Substitutions in a minibinder against a Bacillales GNAT family acetyltransferase

The target was a GNAT family acetyltransferase from Bacillales.

Target sequence: MNKVEENYLNDGYKKYVGSDLDIFYSIKKCEHAGVCARGNAEVFNPKRRPWILPDNGEANQVMKVIDACPSGALGYIKKEDSEKVTFLKGENRFYLENDEGQLIAEITFTTPNPAIFIIDHTFVDPSLRGKGIAQSLVKEVVTKARAEDRKILPLCPFAKLEFERKEEYADVWKR

Starting minibinder: FDIDDFDLSDLRPEIEEIVRKEYRENWQRPYEYYLRRGGPRAEREFKRSFRRWVRALREVLGQ

A model of the two together, with the target as the first chain:
């Protein structure tokens, strides 16, 4: 955990995880100025739960909105490009291959009808463990489901745990 | 694994078609990797996952 994140957590901020940036929010320091909701209502929506979805806006624009906040109730940590992975896309999967063309990470999902994805398995080569690759795979399916107005049945045990642990996925979770 | 080891005879034709398509396209790659890494225990867990998935398809599609 980097020093900046530790400071936010020690100061009572709550963390909202995104693909490009994490957003931190302190209700104790919030002055209700409304700048964030006016700046990007897709990311900051007080009537939604969760009210902050970091990936609902372009990262540079969102950072500008947070920087404009006068109270310091909002913060962010931009993720470095080396911490991001770009997955290959198939019809019903996202995946990675090594330089030899061998599969090293994959999430597959079934599209049984226009309203639902079923996540059926998630695989990450052990050499890639500890890098958040499996979490990023689930995030890709969530992003696709939101874009296509679908719900997700996370049948895969790993994906199910992610949906149980991350409140930001509640909007697409088919129970 | 061999899909004929699974009893699919009670599925509606449209659901069986989905199952066989996904078996060919999306279940073989991780199965082969899983066997190389985890052996017979991993294979049993993988087959159990496949059965659970077929059951979920039936429920979602109203069978």
């Amino acid at each position: 955990m980097n020093k900046v994140e530790e400071n936010y957590l020690n100061d009572g901020y709550k963390k909202y995880v995104g693909s490009d940036l994490d957003i931190f929010y302190s209700i104790k320091k919030c002055e209700h100025a409304g700048v964030c909701a006016r700046g990007n209502a897709e990311v900051f929506n007080p009537k939604r739960r969760p009210w902050i979805l970091p990936d609902n806006g372009e990262a540079n624009q969102v950072m500008k909105v947070i920087d404009a906040c006068p109270s310091g109730a909002l913060g962010y940590i931009k993720k470095e490009d080396s911490e991001k992975v770009t997955f290959l896309k198939g019809e019903n999967r996202f995946y990675l291959e090594n330089d030899e063309g061998q599969l090293i990470a994959e999430i597959t999902f079934t599209t049984p009808n226009p309203a639902i994805f079923i996540i059926d398995h998630t695989f990450v080569d052990p050499s890639l463990r500890g890098k958040g690759i499996a979490q990023s795979l689930v995030k890709e399916v969530v992003t696709k489901a939101r874009a296509e107005d679908r719900k997700i049945l996370p049948l895969c045990p790993f994906a199910k745990l992610e949906f149980e642990r991350k409140e930001e996925y509640a909007d697409v979770w088919k129970r | 694994f061999d899909i004929d080891d699974f009893d699919l005879s009670d599925l509606r034709p449209e659901i069986e078609e989905i199952v066989r398509k996904e078996y060919r396209e999306n279940w073989q790659r991780p199965y082969e990797y899983y066997l190389r890494r985890g052996g017979p225990r991993a294979e049993r867990e993988f087959k159990r996952s496949f059965r659970r998935w077929v059951r979920a398809l039936r429920e979602v599609l109203g069978q």

All structures and effects on binding described here were inferred by computation, and none was measured.

1. Binder substitution N26->T left predicted affinity essentially unchanged from the starting design, which remained the baseline. N26, in the binder's first helix, rested against T108 on a target strand, and threonine did the same. Elsewhere, binder V60 reached target I116, and binder E25 no longer lay near the like charge of target E91. One small polar side chain appeared to serve as well as the other.

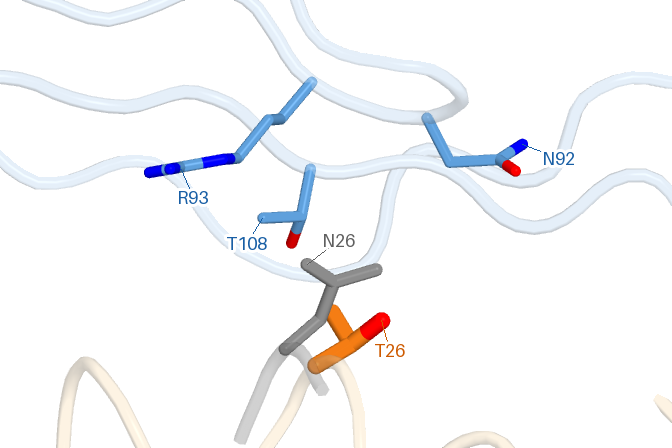
N26->T near target N92, R93 and T108, with the old side chain in gray, the new one in orange and target residues in blue. Here and below, any dashes link polar atoms that lie close in one sampled model; the discussion ignores those that don't recur across predictions.

2. With Y33->R, predicted affinity fell sharply. The tyrosine, in the first helix, had lain against target F123 and hydrogen-bonded to target D125. The candidate could not be placed reliably on the target, so the arginine's contacts were unknown. The starting interface may have depended on the tyrosine's ring or hydroxyl for support.

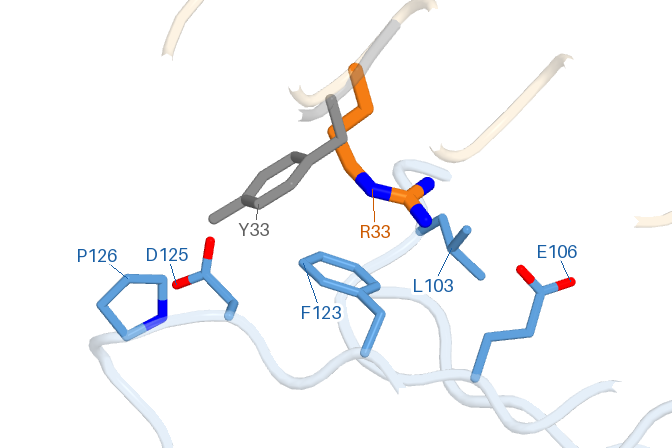
Y33->R, overlaid on the baseline pose, with target L103, E106, F123 and D125.

3. The candidate N26->Y + R29->E + R37->A came out far behind in the prediction. In the baseline, binder N26 touched target T108, while binder R29 and R37 formed salt bridges with target E106 and D125, respectively. No dependable complex emerged after the change. Glutamate at 29 could have repelled target E106, and alanine at 37 had no charge to offer, but neither effect could be separated from the added bulk at 26.

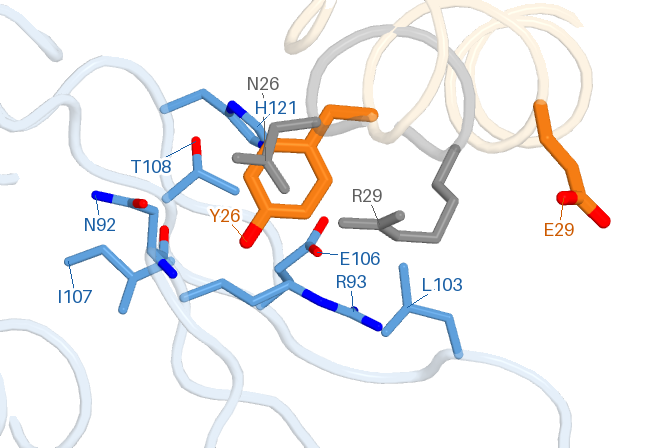
N26->Y + R29->E, overlaid on the baseline pose, with target R93, E106 and T108.

4. P30->Y was predicted to strengthen binding and became the baseline. Proline had touched target H121, and tyrosine kept that contact while extending to target F123 on the same strand. Binder V60 also gained target I116, although binder N26 lost target T108. The benefit may have come from broader packing, from removing a proline that could not donate a backbone hydrogen bond within the first helix, or from both.

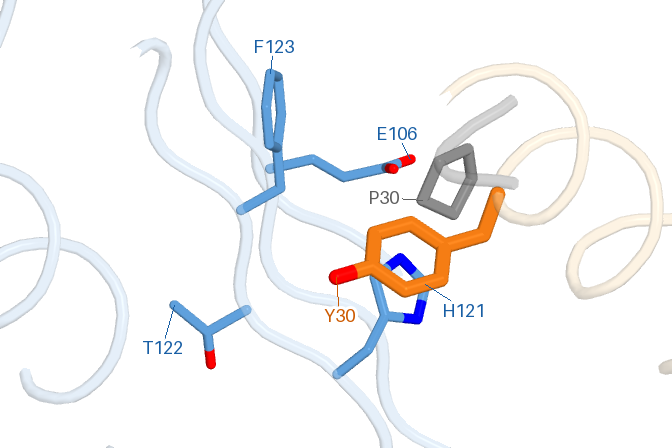
P30->Y beside target E106, H121, T122 and F123.

5. Predicted affinity was much lower for L57->Y. This leucine, in the binder's second helix, had sat against P112 in a target loop, and the tyrosine candidate had no trustworthy binding geometry. A plausible reading was that the nonpolar patch around the proline suited leucine but could not accommodate a longer, rigid ring ending in a hydroxyl.

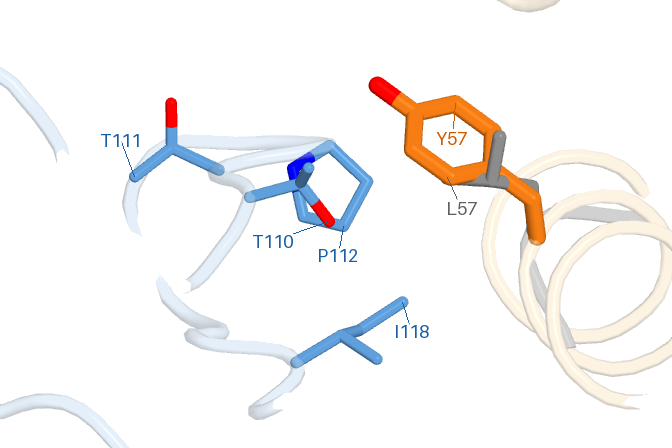
L57->Y with target T110, T111, P112 and I118.

6. Y33->F + R52->Y + L57->F was predicted to weaken binding greatly. In the baseline, binder Y33, R52 and L57 contacted target L103, L155 and P112, respectively. The new complex was too uncertain to show what replaced those contacts. An aromatic ring at 57 had again accompanied a large loss, consistent with crowding there, though the other substitutions could have contributed.

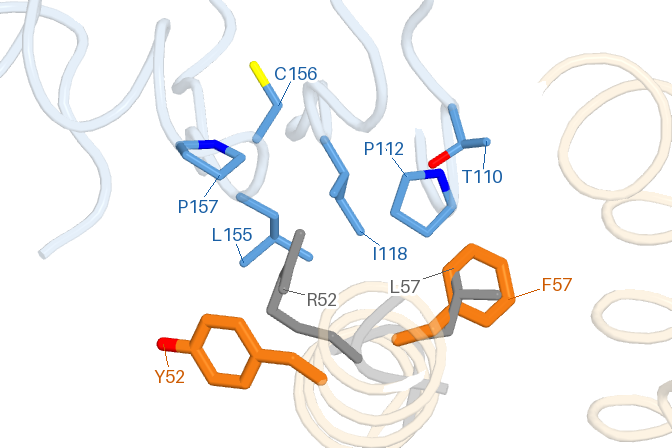
L57->F + R52->Y with target T110, P112, I118 and L155.

7. E22->Q + Y30->Q + R52->E came out ahead in the prediction, and all three substitutions were carried forward. Binder E22 had simply rested on target T110, whereas glutamine also hydrogen-bonded to it and to the backbone of target F109. Binder Q30 stayed against target H121 and exchanged the contact with target F123 for a hydrogen bond to target T108. Position 52 still touched target L155. Elsewhere, binder K21 formed a salt bridge with target E91, binder N26 regained target T108, and binder Y33 shifted from target L103 to F123. Neutral amides, which both donate and accept hydrogen bonds, probably suited these polar strands, and removing a negative charge near target D120 may have helped. No single substitution could be given the credit.

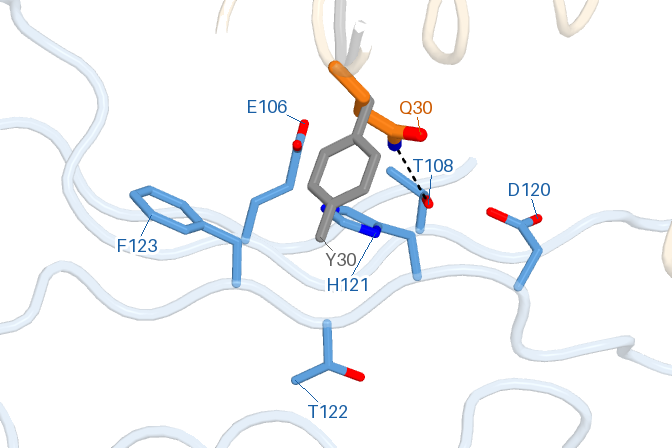
Y30->Q among target E106, T108, H121 and F123.

8. Y33->R, made on the new baseline, produced no appreciable change in predicted affinity and was not kept. Arginine preserved the tyrosine's contact with target F123 and added a salt bridge to target E106. Binder N26 and Q30 gained hydrogen bonds to target D120 and E106, respectively, while binder K21 lost its salt bridge and binder Q22 its bond to the target F109 backbone. These changes may have offset each other. The contrast with candidate 2 suggested that tolerance at position 33 depended on the rest of the interface.

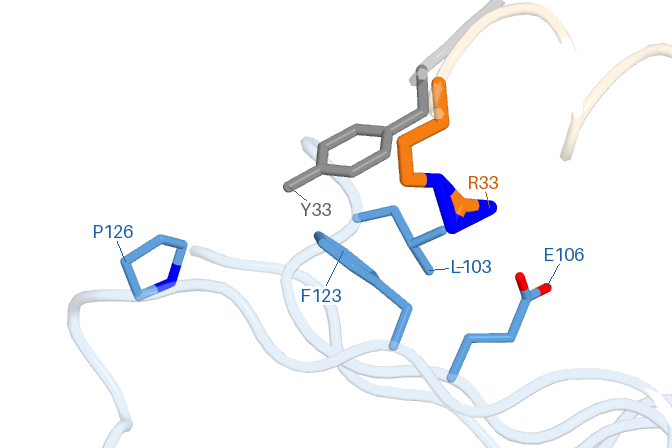
Y33->R near target L103, E106, F123 and P126.

9. For K21->Q + Q30->Y + L57->P, predicted affinity fell steeply. The substitutions removed the lysine paired with target E91, the glutamine bonded to target T108 and the leucine lying against target P112 and I118. No reliable bound arrangement was obtained. Tyrosine at 30 had been accommodated earlier, so suspicion rested mainly on proline, which could both distort the second helix and forfeit the leucine's packing. Its effect was not isolated.

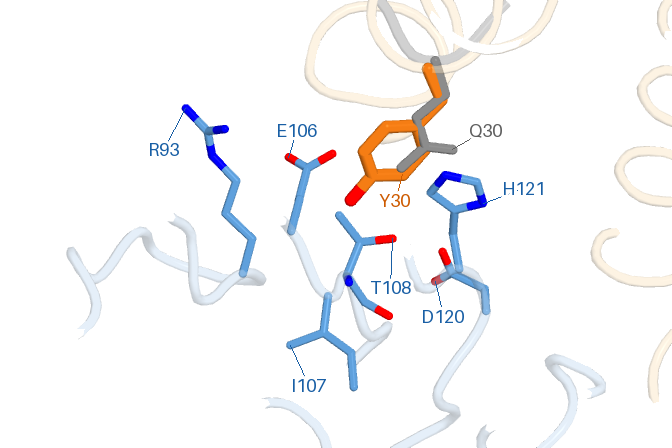
Q30->Y, overlaid on the baseline pose, with target E106, T108, D120 and H121.

10. Predicted affinity rose with W53->R, and this candidate became the baseline. The tryptophan, in the second helix, had hydrogen-bonded to target T110 and lain against target T110, D120 and L155. Arginine gave up T110, kept the other contacts and formed a salt bridge with D120. Binder Q22 and W27 also gained hydrogen bonds to that aspartate, and binder L57 now touched target T110. Arginine probably fitted because its charged tip complemented the aspartate while its long aliphatic stem could still meet target L155.

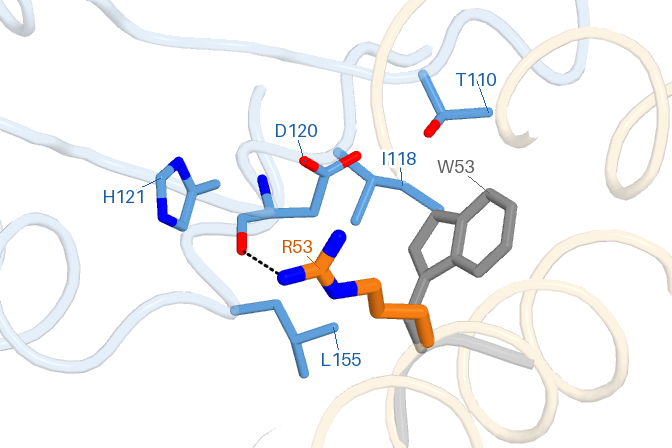
W53->R with target T110, I118, D120, H121 and L155.

11. Q22->Y + Y34->L + R53->F finished far behind the baseline in the prediction. Binder Y22 touched target N92 and T110 and hydrogen-bonded to target T111, but lacked the glutamine's bonds to target F109, T110 and D120. Binder Y34 had packed against and hydrogen-bonded to target H121, whereas leucine found no lasting partner. Binder F53 touched target T110 in place of D120 and L155. Binder W27 also lost its bond to target D120, and binder I18 and L57 lost some packing. Stripping the aspartate of its polar partners was a likely cause, though the loss at target H121 could have mattered too.

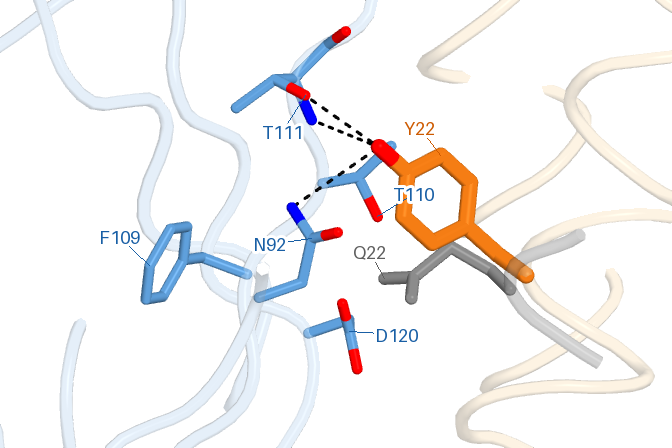
Q22->Y with target N92, F109, T110, T111 and D120.

12. Q30->F came out level in the prediction, so the baseline stood. Phenylalanine could not keep the hydrogen bond to target T108, but it retained target H121 and spread onto target L103 and F123. Binder Y33 lost target F123, and binder Y34 moved from target H121 to L103, bonding to its backbone. The new ring seemed mostly to take over surface that its neighbours had already covered.

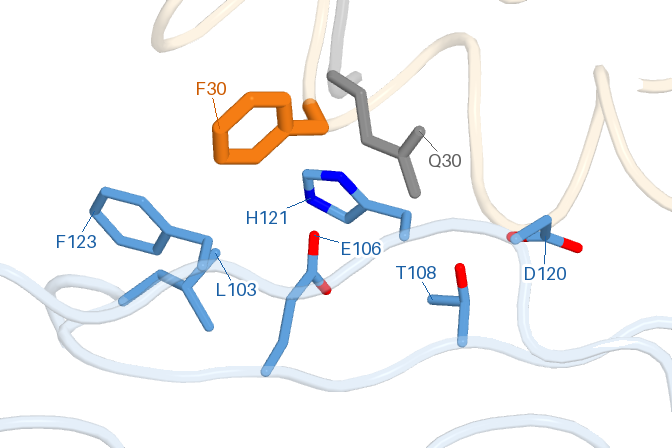
Q30->F among target L103, T108, H121 and F123.

13. Predicted affinity was lower with I18->T + R29->M + Y34->F, all in the first helix. Binder I18 had leaned on target P112, while the smaller threonine only grazed target T110. Methionine at 29 made no persistent contact, losing the salt bridge to target E106 along with the like-charge approach to target R93. Binder F34 stayed against target H121 without the hydroxyl needed for a hydrogen bond, and binder L57 lost target T110. Each substitution removed a plausible source of attraction, and their shares could not be separated.

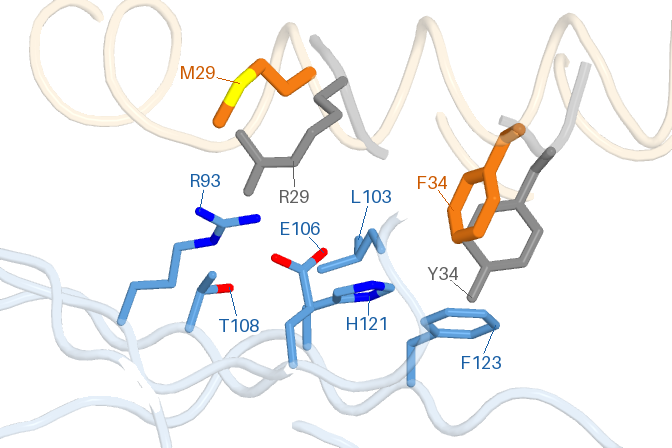
R29->M + Y34->F with target R93, E106, H121 and F123.

14. V60->S was predicted to weaken binding. Valine, near the end of the second helix, had spanned target P112 and I116, but serine reached only P112. The hydrogen bond from binder Q22 to target D120 also disappeared. A small polar side chain probably covered this hydrophobic patch less well than the branched, nonpolar valine, which was retained.

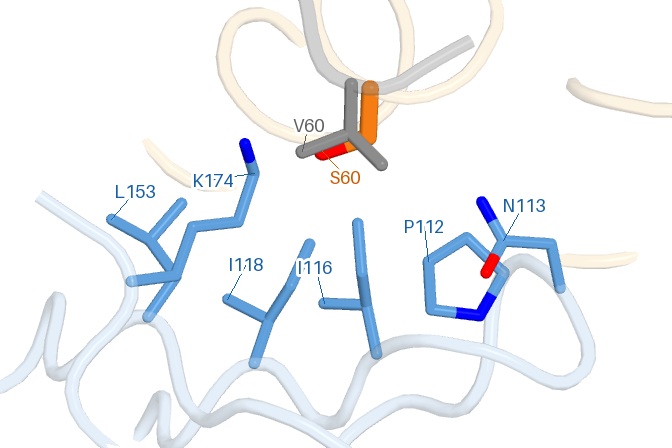
V60->S near target P112, N113, I116 and I118.

15. After K21->H, predicted affinity stayed about the same, and lysine remained in the baseline. The salt bridge with target E91 became a hydrogen bond to the same loop residue. Binder N26 gained a bond to the backbone of target E91, and binder Q22 lost its packing against target T110. A polar partner for the glutamate appeared sufficient, even without a salt bridge.

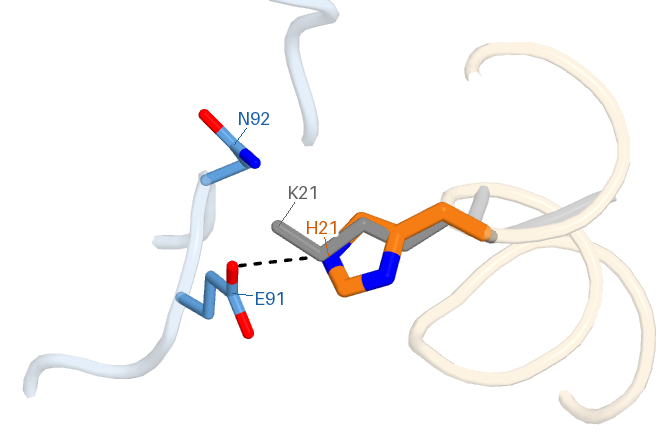
K21->H beside target E91 and N92.

16. E52->A was predicted neither to strengthen nor to weaken binding and was not adopted. In this baseline the glutamate only brushed target L155, as did alanine. Binder Q22 lost its hydrogen bond to target D120 without evident cost. The side chain at 52 seemed to contribute little, and the result also suggested that losing this same bond did not by itself explain candidate 14.

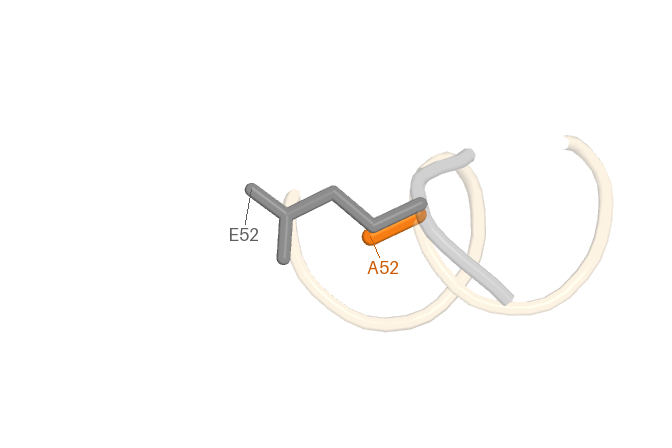
E52->A on the binder, with no target residue near enough to be drawn.

17. Predicted affinity held steady with E52->V, and the baseline was unchanged. Valine made fuller contact with target L155 than glutamate had, and no other contacts shifted. Although the pairing of nonpolar side chains was chemically reasonable, position 52 was probably too peripheral for it to matter.

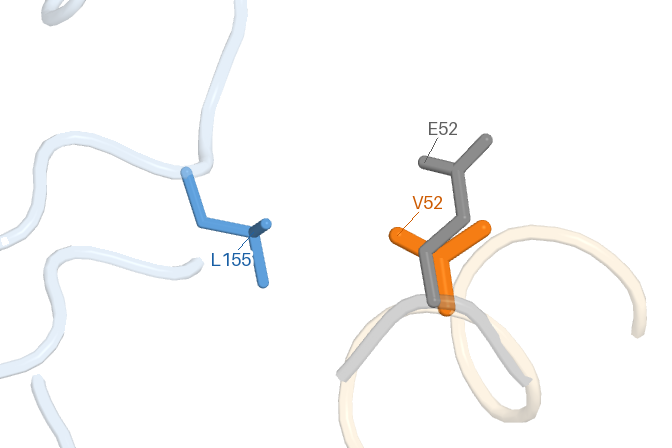
E52->V next to target L155.

18. The combination K21->T + R29->Y + Y34->Q came out behind in the prediction. Threonine at 21 lost the salt bridge to target E91 and had no stable contact. Tyrosine at 29 traded the salt bridge with target E106 for packing against target L103, and glutamine at 34 only skimmed target H121, which tyrosine had both covered and hydrogen-bonded. Binder Q22, though unchanged, lost its bonds to target F109, T110 and D120. The loss probably reflected a general thinning of polar contacts along the first helix.

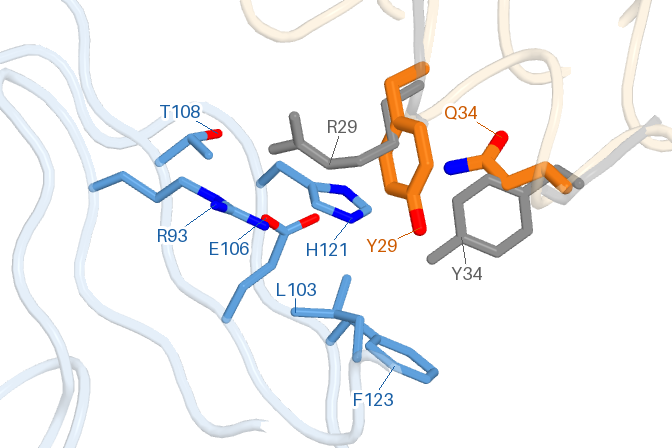
R29->Y + Y34->Q with target R93, L103, E106 and H121.

19. Q30->Y gave about the same predicted affinity as the baseline and was not retained. Tyrosine lay against target H121 and F123 and gave up the hydrogen bond to target T108. As in candidate 12, binder Y33 lost target F123 and binder Y34 moved from target H121 to L103. With glutamine, phenylalanine and tyrosine comparable in this background, the gain in candidate 4 may have owed much to removing proline, and that in candidate 7 may have arisen outside position 30.

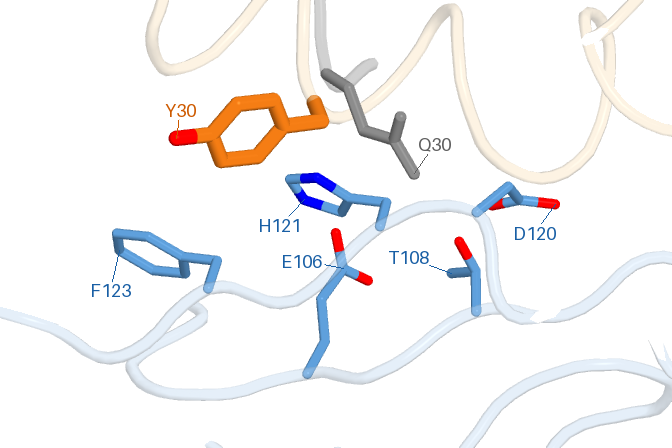
Q30->Y among target E106, T108, D120, H121 and F123.

The best design overall was candidate 10, which differed from the start by E22->Q + P30->Q + R52->E + W53->R. Its predicted affinity was far higher than that of the starting design, and its interface was modelled with confidence.

Final minibinder: FDIDDFDLSDLRPEIEEIVRKQYRENWQRQYEYYLRRGGPRAEREFKRSFRERVRALREVLGQ

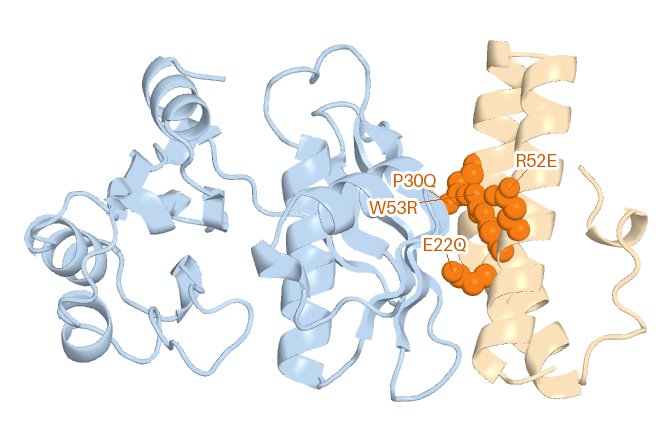
The whole final complex, with the target in pale blue, the binder in pale orange and the side chains that differ from the start as orange spheres.

The predictions favored a binder that met the target's strands with complementary polar groups, especially around target D120. Arginine at binder position 53 supplied a salt bridge there and was preferred to tryptophan as a single substitution. Binder Q22 and W27 added hydrogen bonds to the aspartate, with Q22 also engaging target T110 and the F109 backbone. Further along the first helix, the predictions favored keeping binder R29 opposite target E106 and binder Y34 against target H121, although those positions were only changed in combinations. On the second helix, they favored medium-sized aliphatic side chains, binder L57 and V60, over the patch formed by target P112, I116 and I118.

Other binder positions allowed more freedom in the later baselines: lysine or histidine at 21, glutamine or an aromatic ring at 30, and glutamate, alanine or valine at 52. Tyrosine was the safer choice at 33, where arginine was tolerated in only one of the backgrounds tried. The predictions argued against proline within the contacting helices, aromatic bulk at 57, a small polar residue at 60, and combinations that left target D120 or E106 without their polar partners.